# A minibinder against glucosyl-3-phosphoglycerate synthase

How does a small helical protein hold a surface where oily side chains lie among charged groups and exposed backbone? Covering the oily parts releases water, which is favorable, but any polar group buried along with them needs a new partner. That is the problem posed by our target, glucosyl-3-phosphoglycerate synthase from Actinomycetes.

Here is the target: MTETSHSISPTVGSDSTGVRLWHDRTVMRPTWTLEELIATKGEHCVSVVIPTLNEGAHIGAVVESVVPYVGGLVDEIIVIDSASTDDTVEQACTAGATVRQLAEILPEVPVRLGKGESLWRGVAACRGDIIVFLDGDLRRPDPCYVPWLVAPLLLDGAALPPGDTALYGTGVTPRIDMVKGFYRRPLGDTRDGGGRVTELVARPLLASLCPEARFLIQPLGGEYALRRHVAERLPFAAGYGVEIGLIMDVVALWGADRICQVNLGVREHRNRPLHQLGRMSREVADTVLRKAGMTPEDAPLVQFAAAGQDSISYTTYQPVEIAVLEEDRPPLVTVPSYVVAQQSVAAGEGIQRRSLWA

And here is our starting binder, 86 residues long: SEEERRRDIRIYLEVVDDFLDDILEDEDFGERFMRRFGPEFWINILEEIDDIIDDFLDSDPDDDDRRLARRVQRKVRRLIREYRRQ

Folding the sequences together gives this model.
Amino acid sequence: MTETSHSISPTVGSDSTGVRLWHDRTVMRPTWTLEELIATKGEHCVSVVIPTLNEGAHIGAVVESVVPYVGGLVDEIIVIDSASTDDTVEQACTAGATVRQLAEILPEVPVRLGKGESLWRGVAACRGDIIVFLDGDLRRPDPCYVPWLVAPLLLDGAALPPGDTALYGTGVTPRIDMVKGFYRRPLGDTRDGGGRVTELVARPLLASLCPEARFLIQPLGGEYALRRHVAERLPFAAGYGVEIGLIMDVVALWGADRICQVNLGVREHRNRPLHQLGRMSREVADTVLRKAGMTPEDAPLVQFAAAGQDSISYTTYQPVEIAVLEEDRPPLVTVPSYVVAQQSVAAGEGIQRRSLWA
Amino acid sequence: SEEERRRDIRIYLEVVDDFLDDILEDEDFGERFMRRFGPEFWINILEEIDDIIDDFLDSDPDDDDRRLARRVQRKVRRLIREYRRQ
């Protein structure tokens, strides 16, 4: 097989939905100013939600990157802690966040582990009609992340690159419901765990099972924003599949054109060992398969740990089983305690429950 | 208190009513929504809502709350029937 067998891509000039959305739904050079966004904010309430478990080394910097916006663009910073045993809670509080334990939120619902659980309870714990998610382990968080993730939800079609103005100039302007951040990894970071799971698992599966989402550069990225109206009406996958599950549900229910992505520049990551990437890969794959209408087997993932020799030629192994995560959490609008809690917070401030569809 | 519990259930049913309208207003949307989950997942949620409504109706609410509860219950039971066909 020679390299000449791939001389011209047939997708040049193609009207493939994935390629078209890459052009029409990608903000490559954000130019929004904080003053512009505050002026446009109106009655929107913006909550920044940060899941955490034993991130004492990073959580303070993540919270501090958001604090300058509090009282203007951002109304609250909520850290969702999964019973950290290090100084995570102290660092988050000192930096200026409100910290909530998983067990304090929806206490009649038994707590379980997983990123999806933390985000699901994070939606319940916050008050914003715009919710921004940031991972608690961002190593050098850039303050621009939050304004740039919020901007398309404030501006809708006006945030997008110039395109077919007939669609945006009609009485039916496309609404943005989900904003994904994306970034370039540094050149010397070839062992980025998120990058390997993205490229080896998520992208191939999206191409096969949700091709309209192919335009998303970081489908597993933990930096994104959602409207509450969308977030509370979707199920949340239990673990690392939560982001791709939300993407696939938005695509299936409202269309991929409700999602845009914004360039956040460069993101550094924590180096993760292969066995952790394997667990993340299983969770991502199971979520994609379920959203595509399949029923993955619930047999545990088996990994093989080196058992004690340092000789490369004669390493011994033992099997390690990793149980599958539990099923999705239900849409929060079906959870009585969620609905009551949201109304009680509004009533305590003299605010009636607004008609979100008016 | 009993009064607070009834108010809380009324608020809950109003929110559920609007959510179910989104699913039922467009038959194609409703089918796409069901395909995001297995029918058993949604049937279990809907049956829990139905149980809450039955308990609320058994508490002998006033006429306005009874009408709300019965309206939501019809939507819930319609969806259970449709999803059991999957």

Every structure and every verdict here comes from prediction rather than measurement.

The binder's first helix lays Tyr12, Val15 and Phe19 along the target's stretch from Pro331 to Val339. Its second helix presents Phe29, Arg32, Phe33 and Arg36 to the target helix bearing Asp249 and Leu253. Its third brings Phe41, Trp42 and Ile45 against the target's proline-rich loops. A script chooses the mutations, and each mutant is built on and compared with the best design so far, which we call the incumbent.

## The first and second helices

We begin with isoleucine in place of the binder's Phe19 and glutamate in place of its Arg32. The predicted affinity conferred by this pair trails the incumbent's by a wide margin.

In the incumbent, Phe19 rests against the target's Arg233, Pro331, Val333 and Thr334, while Arg32 hydrogen-bonds to the target backbone at Ala252 and Leu253. Isoleucine lacks the broad ring, and glutamate cannot donate those bonds. Either loss could matter, but the mutant cannot be placed reliably on the target, so we have no new contacts to inspect.

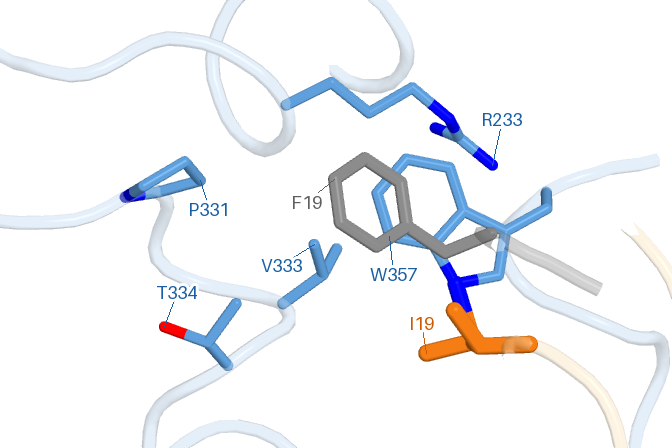
Isoleucine in place of Phe19, with the old side chain gray, the new one orange, and the target's Arg233, Pro331, Val333, Thr334 and Trp357 blue. In every panel, a dashed line is a polar contact in that particular model; the text goes by what most predictions agree on, which may be fewer bonds.

Next come asparagine in place of Phe33 and leucine in place of Arg36. When introduced into this binder, they severely impair predicted binding.

Asparagine still meets the target's Leu253, as the ring did. Leucine keeps contact with the target's Ala252 and Leu253, but gives up arginine's salt bridge to Asp249 and its hydrogen bond to the Lys291 backbone. The binder's Val15 and Ile49 also lose contacts. Lost polar bonds and a smaller oily surface may both contribute.

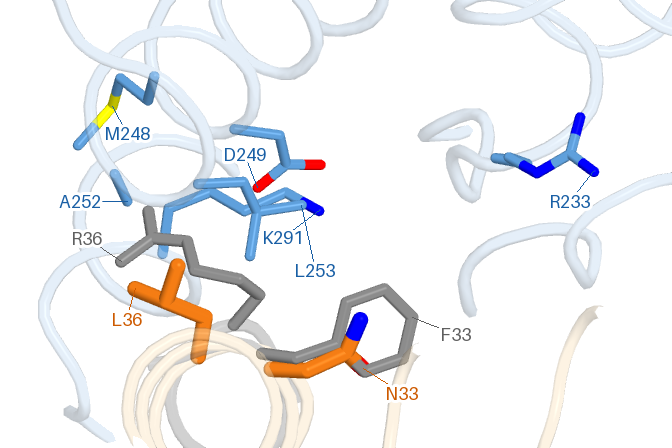
Leucine in place of Arg36 and asparagine in place of Phe33, with the target's Asp249, Ala252, Leu253 and Lys291.

## The proline loops and the Asp249 patch

Now the mutation is tyrosine in place of Phe41, on the binder's third helix. The effect on its modelled hold: looser.

Phenylalanine lies against the target's Pro235, Asp328 and Pro330. Tyrosine adds hydrogen bonds to the target backbone at Asp328 and Arg329, but leaves Pro330. A hydroxyl must shed water to make such bonds, and here they apparently fail to repay that cost and the lost packing.

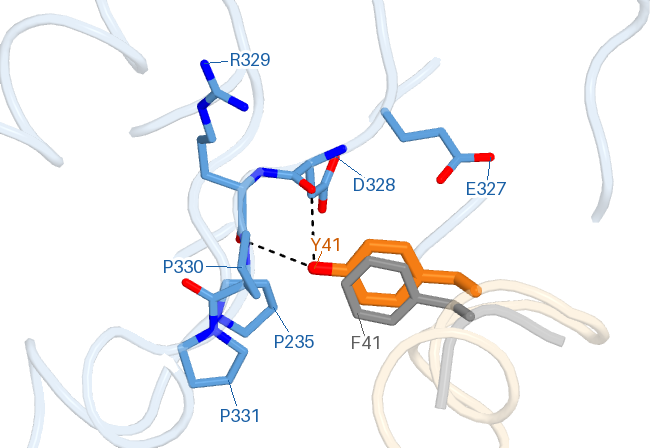
Tyrosine in place of Phe41, with the target's Pro235, Asp328, Arg329 and Pro330.

Take leucine in place of the binder's Asp18, on the first helix, with methionine in place of its Arg36. The computed affinity falls short of the incumbent's.

Asp18 has no steady partner, whereas leucine reaches the target's Arg353. Methionine touches the target's Asp249 but makes neither of arginine's polar bonds. The first helix also trades contacts, gaining the target's Leu356 and Trp357 while losing some packing on Arg233 and Val333. The new contacts seem not to cover the losses.

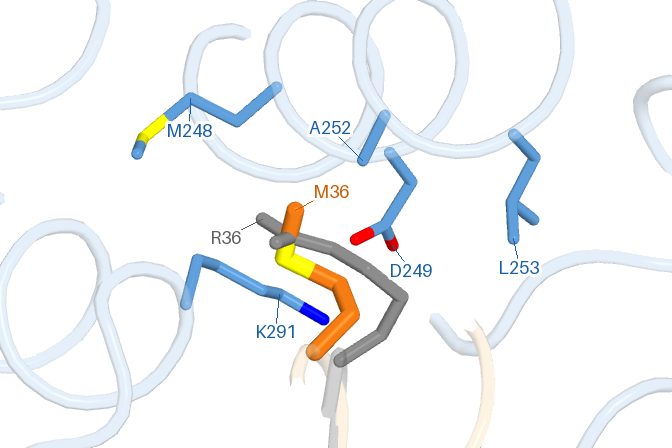
Methionine in place of Arg36, with the target's Met248, Asp249, Ala252, Leu253 and Lys291.

Methionine in place of Arg36 appears again, now with lysine in place of Asp8 on the first helix. Introduced together into the binder, they are predicted to impair binding greatly.

Lysine touches the target's Val340 just as aspartate does, and methionine sits against the target's Asp249 and Ala252 without polar bonds. Those missing bonds are a plausible cost, but the contacts do not explain why this pair suffers more than the previous one.

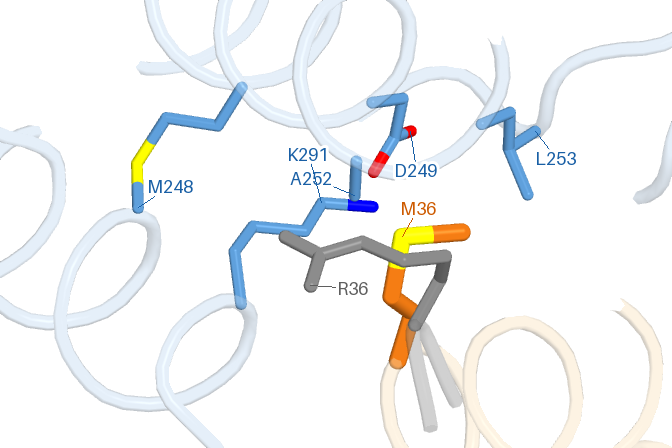
Methionine in place of Arg36, shown with the target's Asp249, Ala252 and Lys291.

Our next mutations are lysine in place of the binder's Arg36 and glutamine in place of its Phe41. The expected hold: much looser.

Lysine keeps the positive charge, yet touches only the target's Ala252, so charge alone does not secure a bridge to Asp249. Glutamine hydrogen-bonds to the backbone of the target's Asp328 but leaves Pro235 and Pro330. With two patches disturbed, we cannot divide the blame.

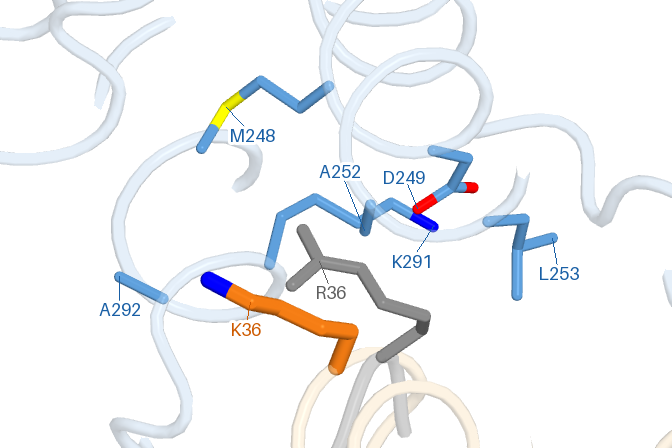
Lysine in place of Arg36, with the target's Asp249, Ala252 and Lys291.

## Nonpolar contacts across the helices

Consider methionine in place of Val16, on the binder's first helix. The predicted affinity it confers trails that of the incumbent.

Valine only grazes the target's Val333, and methionine merely brushes Val333 and Thr334. Meanwhile the binder's Tyr12, Val15 and Phe19 lose contact with the target's Val335, Val333 and Thr334, respectively. The longer side chain probably unsettles its neighbors while adding little itself.

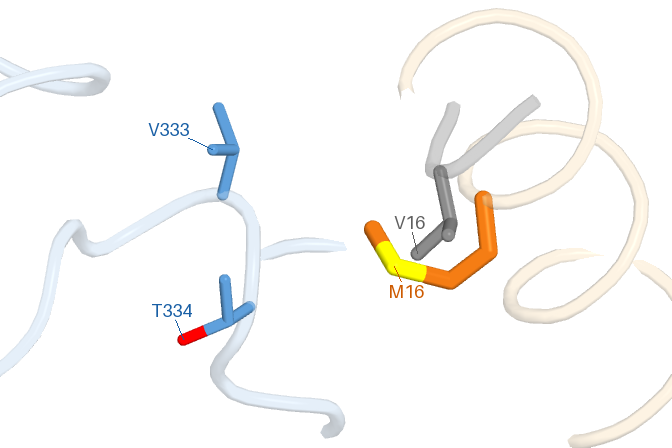
Methionine in place of Val16, with the target's Val333 and Thr334.

What about valine in place of Phe41? When introduced into this binder, it sharply impairs modelled binding.

The ring's contacts with the target's Pro235, Asp328 and Pro330 vanish, leaving only a glancing touch on Glu327, and the binder's Ile49 comes off the target's Thr334. Being hydrophobic appears insufficient here: the side chain must also reach the prolines.

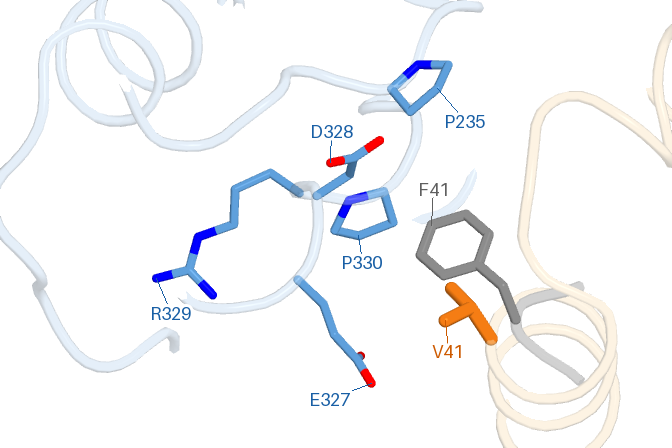
Valine in place of Phe41, with the target's Pro235, Glu327, Asp328 and Pro330.

On the binder's second helix, we have valine in place of Phe29. The effect on the predicted hold: far looser.

Phenylalanine covers the target's Leu253 and Trp254, while valine meets Trp357 instead. New contacts form elsewhere, including a salt bridge from the binder's Glu14 to the target's Arg353, yet they do not rescue the mutant. The large ring likely helps seat this helix on its oily patch.

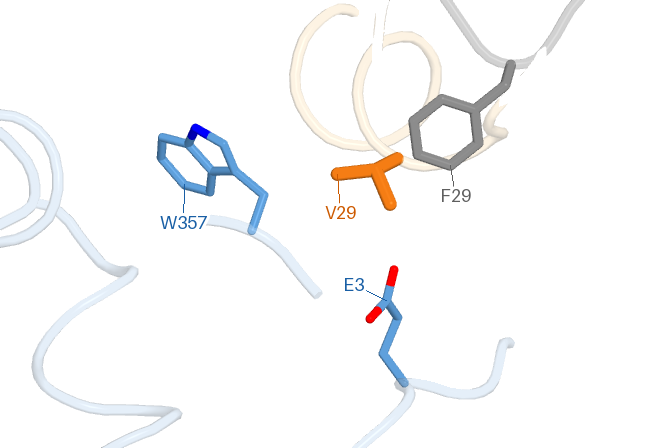
Valine in place of Phe29, with the old binder laid onto the new pose and the target's Glu3 and Trp357 drawn.

## Around Asp249, Thr334 and Arg233

This mutant has threonine in place of the binder's Arg7 and glutamate in place of its Arg36. Its computed affinity is below the incumbent's.

Position 7, on the first helix, has no lasting target contact with either side chain. Glutamate still touches the target's Ala252, but loses arginine's polar bonds and brings a negative charge close to Asp249. Repulsion is a reasonable suspect, though this pair does not isolate it.

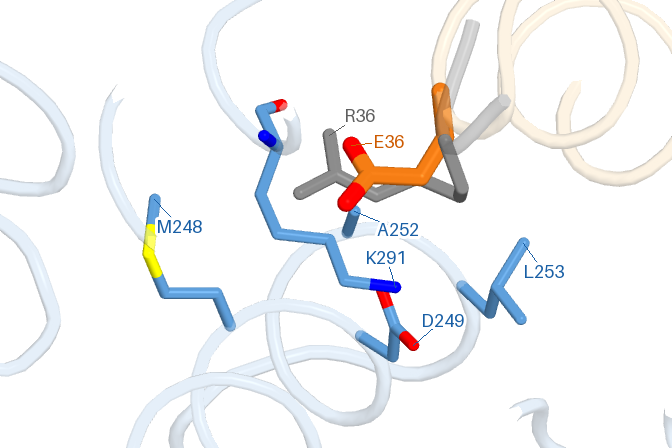
Glutamate in place of Arg36, with the target's Asp249, Ala252 and Lys291.

Next is leucine in place of Tyr12. Introduced into the binder's first helix, it is predicted to impair binding severely.

Tyrosine spreads over the target's Thr334, Val335, Pro336 and Val339 and hydrogen-bonds to the Thr334 backbone. With leucine, no trustworthy arrangement of the complex emerges. That suggests Tyr12 is an anchor, although we cannot separate the value of its ring from that of its hydrogen bond.

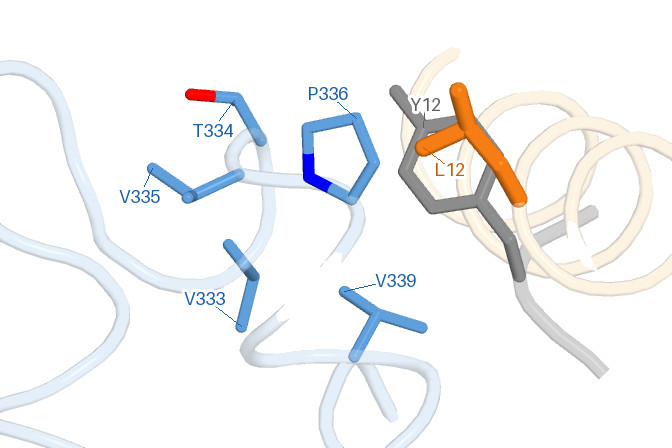
Leucine in place of Tyr12, with the target's Thr334, Val335, Pro336 and Val339.

Further along that helix, the mutation is tyrosine in place of Phe19. The effect on the binder's predicted hold: tighter.

The ring stays against the target's Arg233, Val333 and Thr334, gives up Pro331, and gains a hydrogen bond to the Arg233 backbone. The binder's Phe37 also picks up the target's Leu253. Compare position 41, where the same substitution also trades a proline contact for backbone bonding. Presumably the local geometry here makes that trade worthwhile. This mutant becomes the incumbent, and Tyr19 is carried forward.

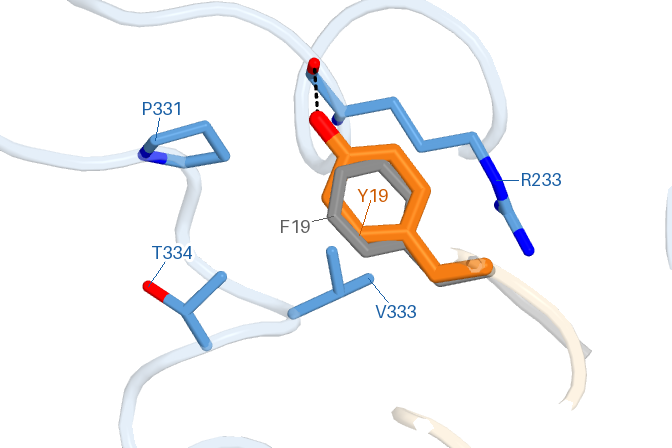
Tyrosine in place of Phe19, with the target's Arg233, Pro331, Val333 and Thr334.

## The second helix, facing Asp249 and Lys291

Now take methionine in place of the binder's Phe29 and tryptophan in place of its Arg36. The predicted affinity lags far behind that of the new incumbent.

In that incumbent, Arg36 bridges to the target's Asp249 and hydrogen-bonds to the backbone of Met248 and Lys291. Tryptophan leans on the target's Ala252, Lys291 and Ala292 but makes none of those bonds. Methionine keeps the target's Leu253 and loses Trp254, and the binder's Arg32 loses its bond to the Leu253 backbone. Either mutation could account for the drop.

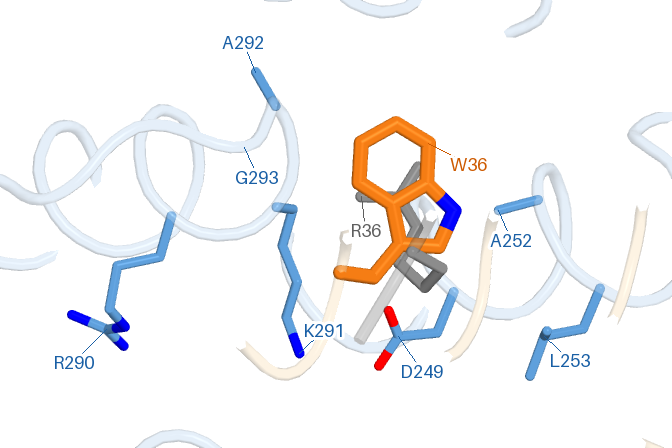
Tryptophan in place of Arg36, with the target's Asp249, Ala252, Lys291 and Ala292.

Then we have arginine in place of Glu4 and glutamine in place of Arg36. When introduced into this binder, they improve predicted binding.

Glutamine forgoes the salt bridge and the Met248 bond, but hydrogen-bonds to the target's Asp249 and the Lys291 backbone while touching Ala252. A neutral amide may satisfy these partners at a lower cost of burial. Position 4, on the first helix, makes no steady contact before or after, though its charge reversal could act at a distance. The credit therefore belongs to the pair, and both mutations join Tyr19 in the incumbent.

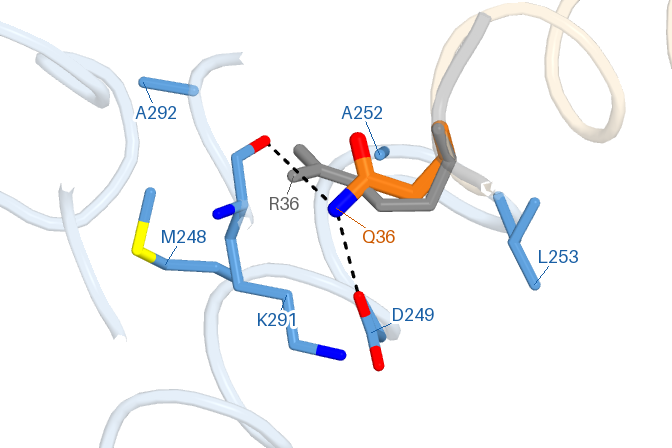
Glutamine in place of Arg36, with the target's Met248, Asp249, Ala252 and Lys291.

The next mutation is aspartate in place of the binder's Gln36. The effect on the modelled hold: much looser.

Glutamine's hydrogen bonds disappear, and aspartate only skims the target's Ala252, Arg290, Lys291 and Gly293. The binder shifts, its Phe29 leaving the target's Trp254 and its Arg32 losing the Leu253 backbone. This single mutation shows that position 36 matters in the predictions, probably because a short carboxylate cannot donate the bonds this patch accepts.

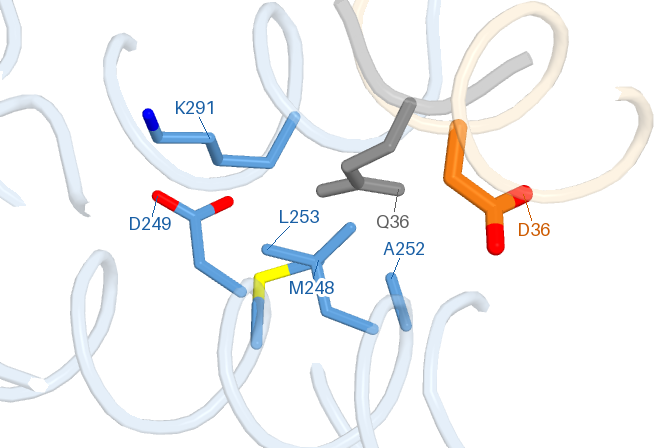
Aspartate in place of Gln36, with the target's Asp249, Ala252, Leu253 and Lys291.

## The whole interface

The best design overall has arginine in place of Glu4, tyrosine in place of Phe19 and glutamine in place of Arg36. It is predicted to bind far better than the start, and its interface is modelled with confidence.

Its sequence is: SEERRRRDIRIYLEVVDDYLDDILEDEDFGERFMRQFGPEFWINILEEIDDIIDDFLDSDPDDDDRRLARRVQRKVRRLIREYRRQ

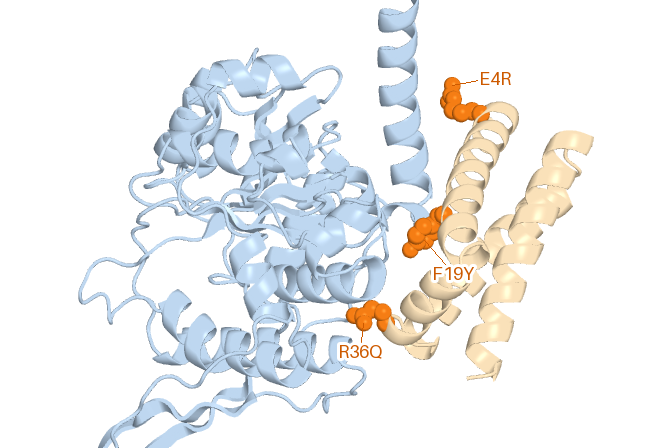
The final complex, with the target pale blue, the binder pale orange, and the binder's Arg4, Tyr19 and Gln36 side chains as orange spheres.

So what does this target want? The predictions favor aromatic side chains on all three binder helices: tyrosine at 12 and 19, combining packing with bonds to the target backbone, phenylalanine at 29 over the target's Leu253 and Trp254, and phenylalanine at 41 against its prolines. At binder position 36, they favor a hydrogen-bond donor that reaches both the target's Asp249 and its Lys291 backbone. Glutamine, accompanied by Arg4, fares best. Around these, the binder retains Asp22 paired with the target's Arg233 and Arg32 bonded to the target backbone, though neither is tested alone.

The predictions disfavor smaller aliphatic replacements for the rings, extra length at 16 and a hydroxyl at 41. They also disfavor aspartate at 36 and, on the weaker evidence of paired mutations, glutamate, lysine or hydrophobic side chains there. A new hydrogen bond is expected to help only where it repays the packing and the water it displaces.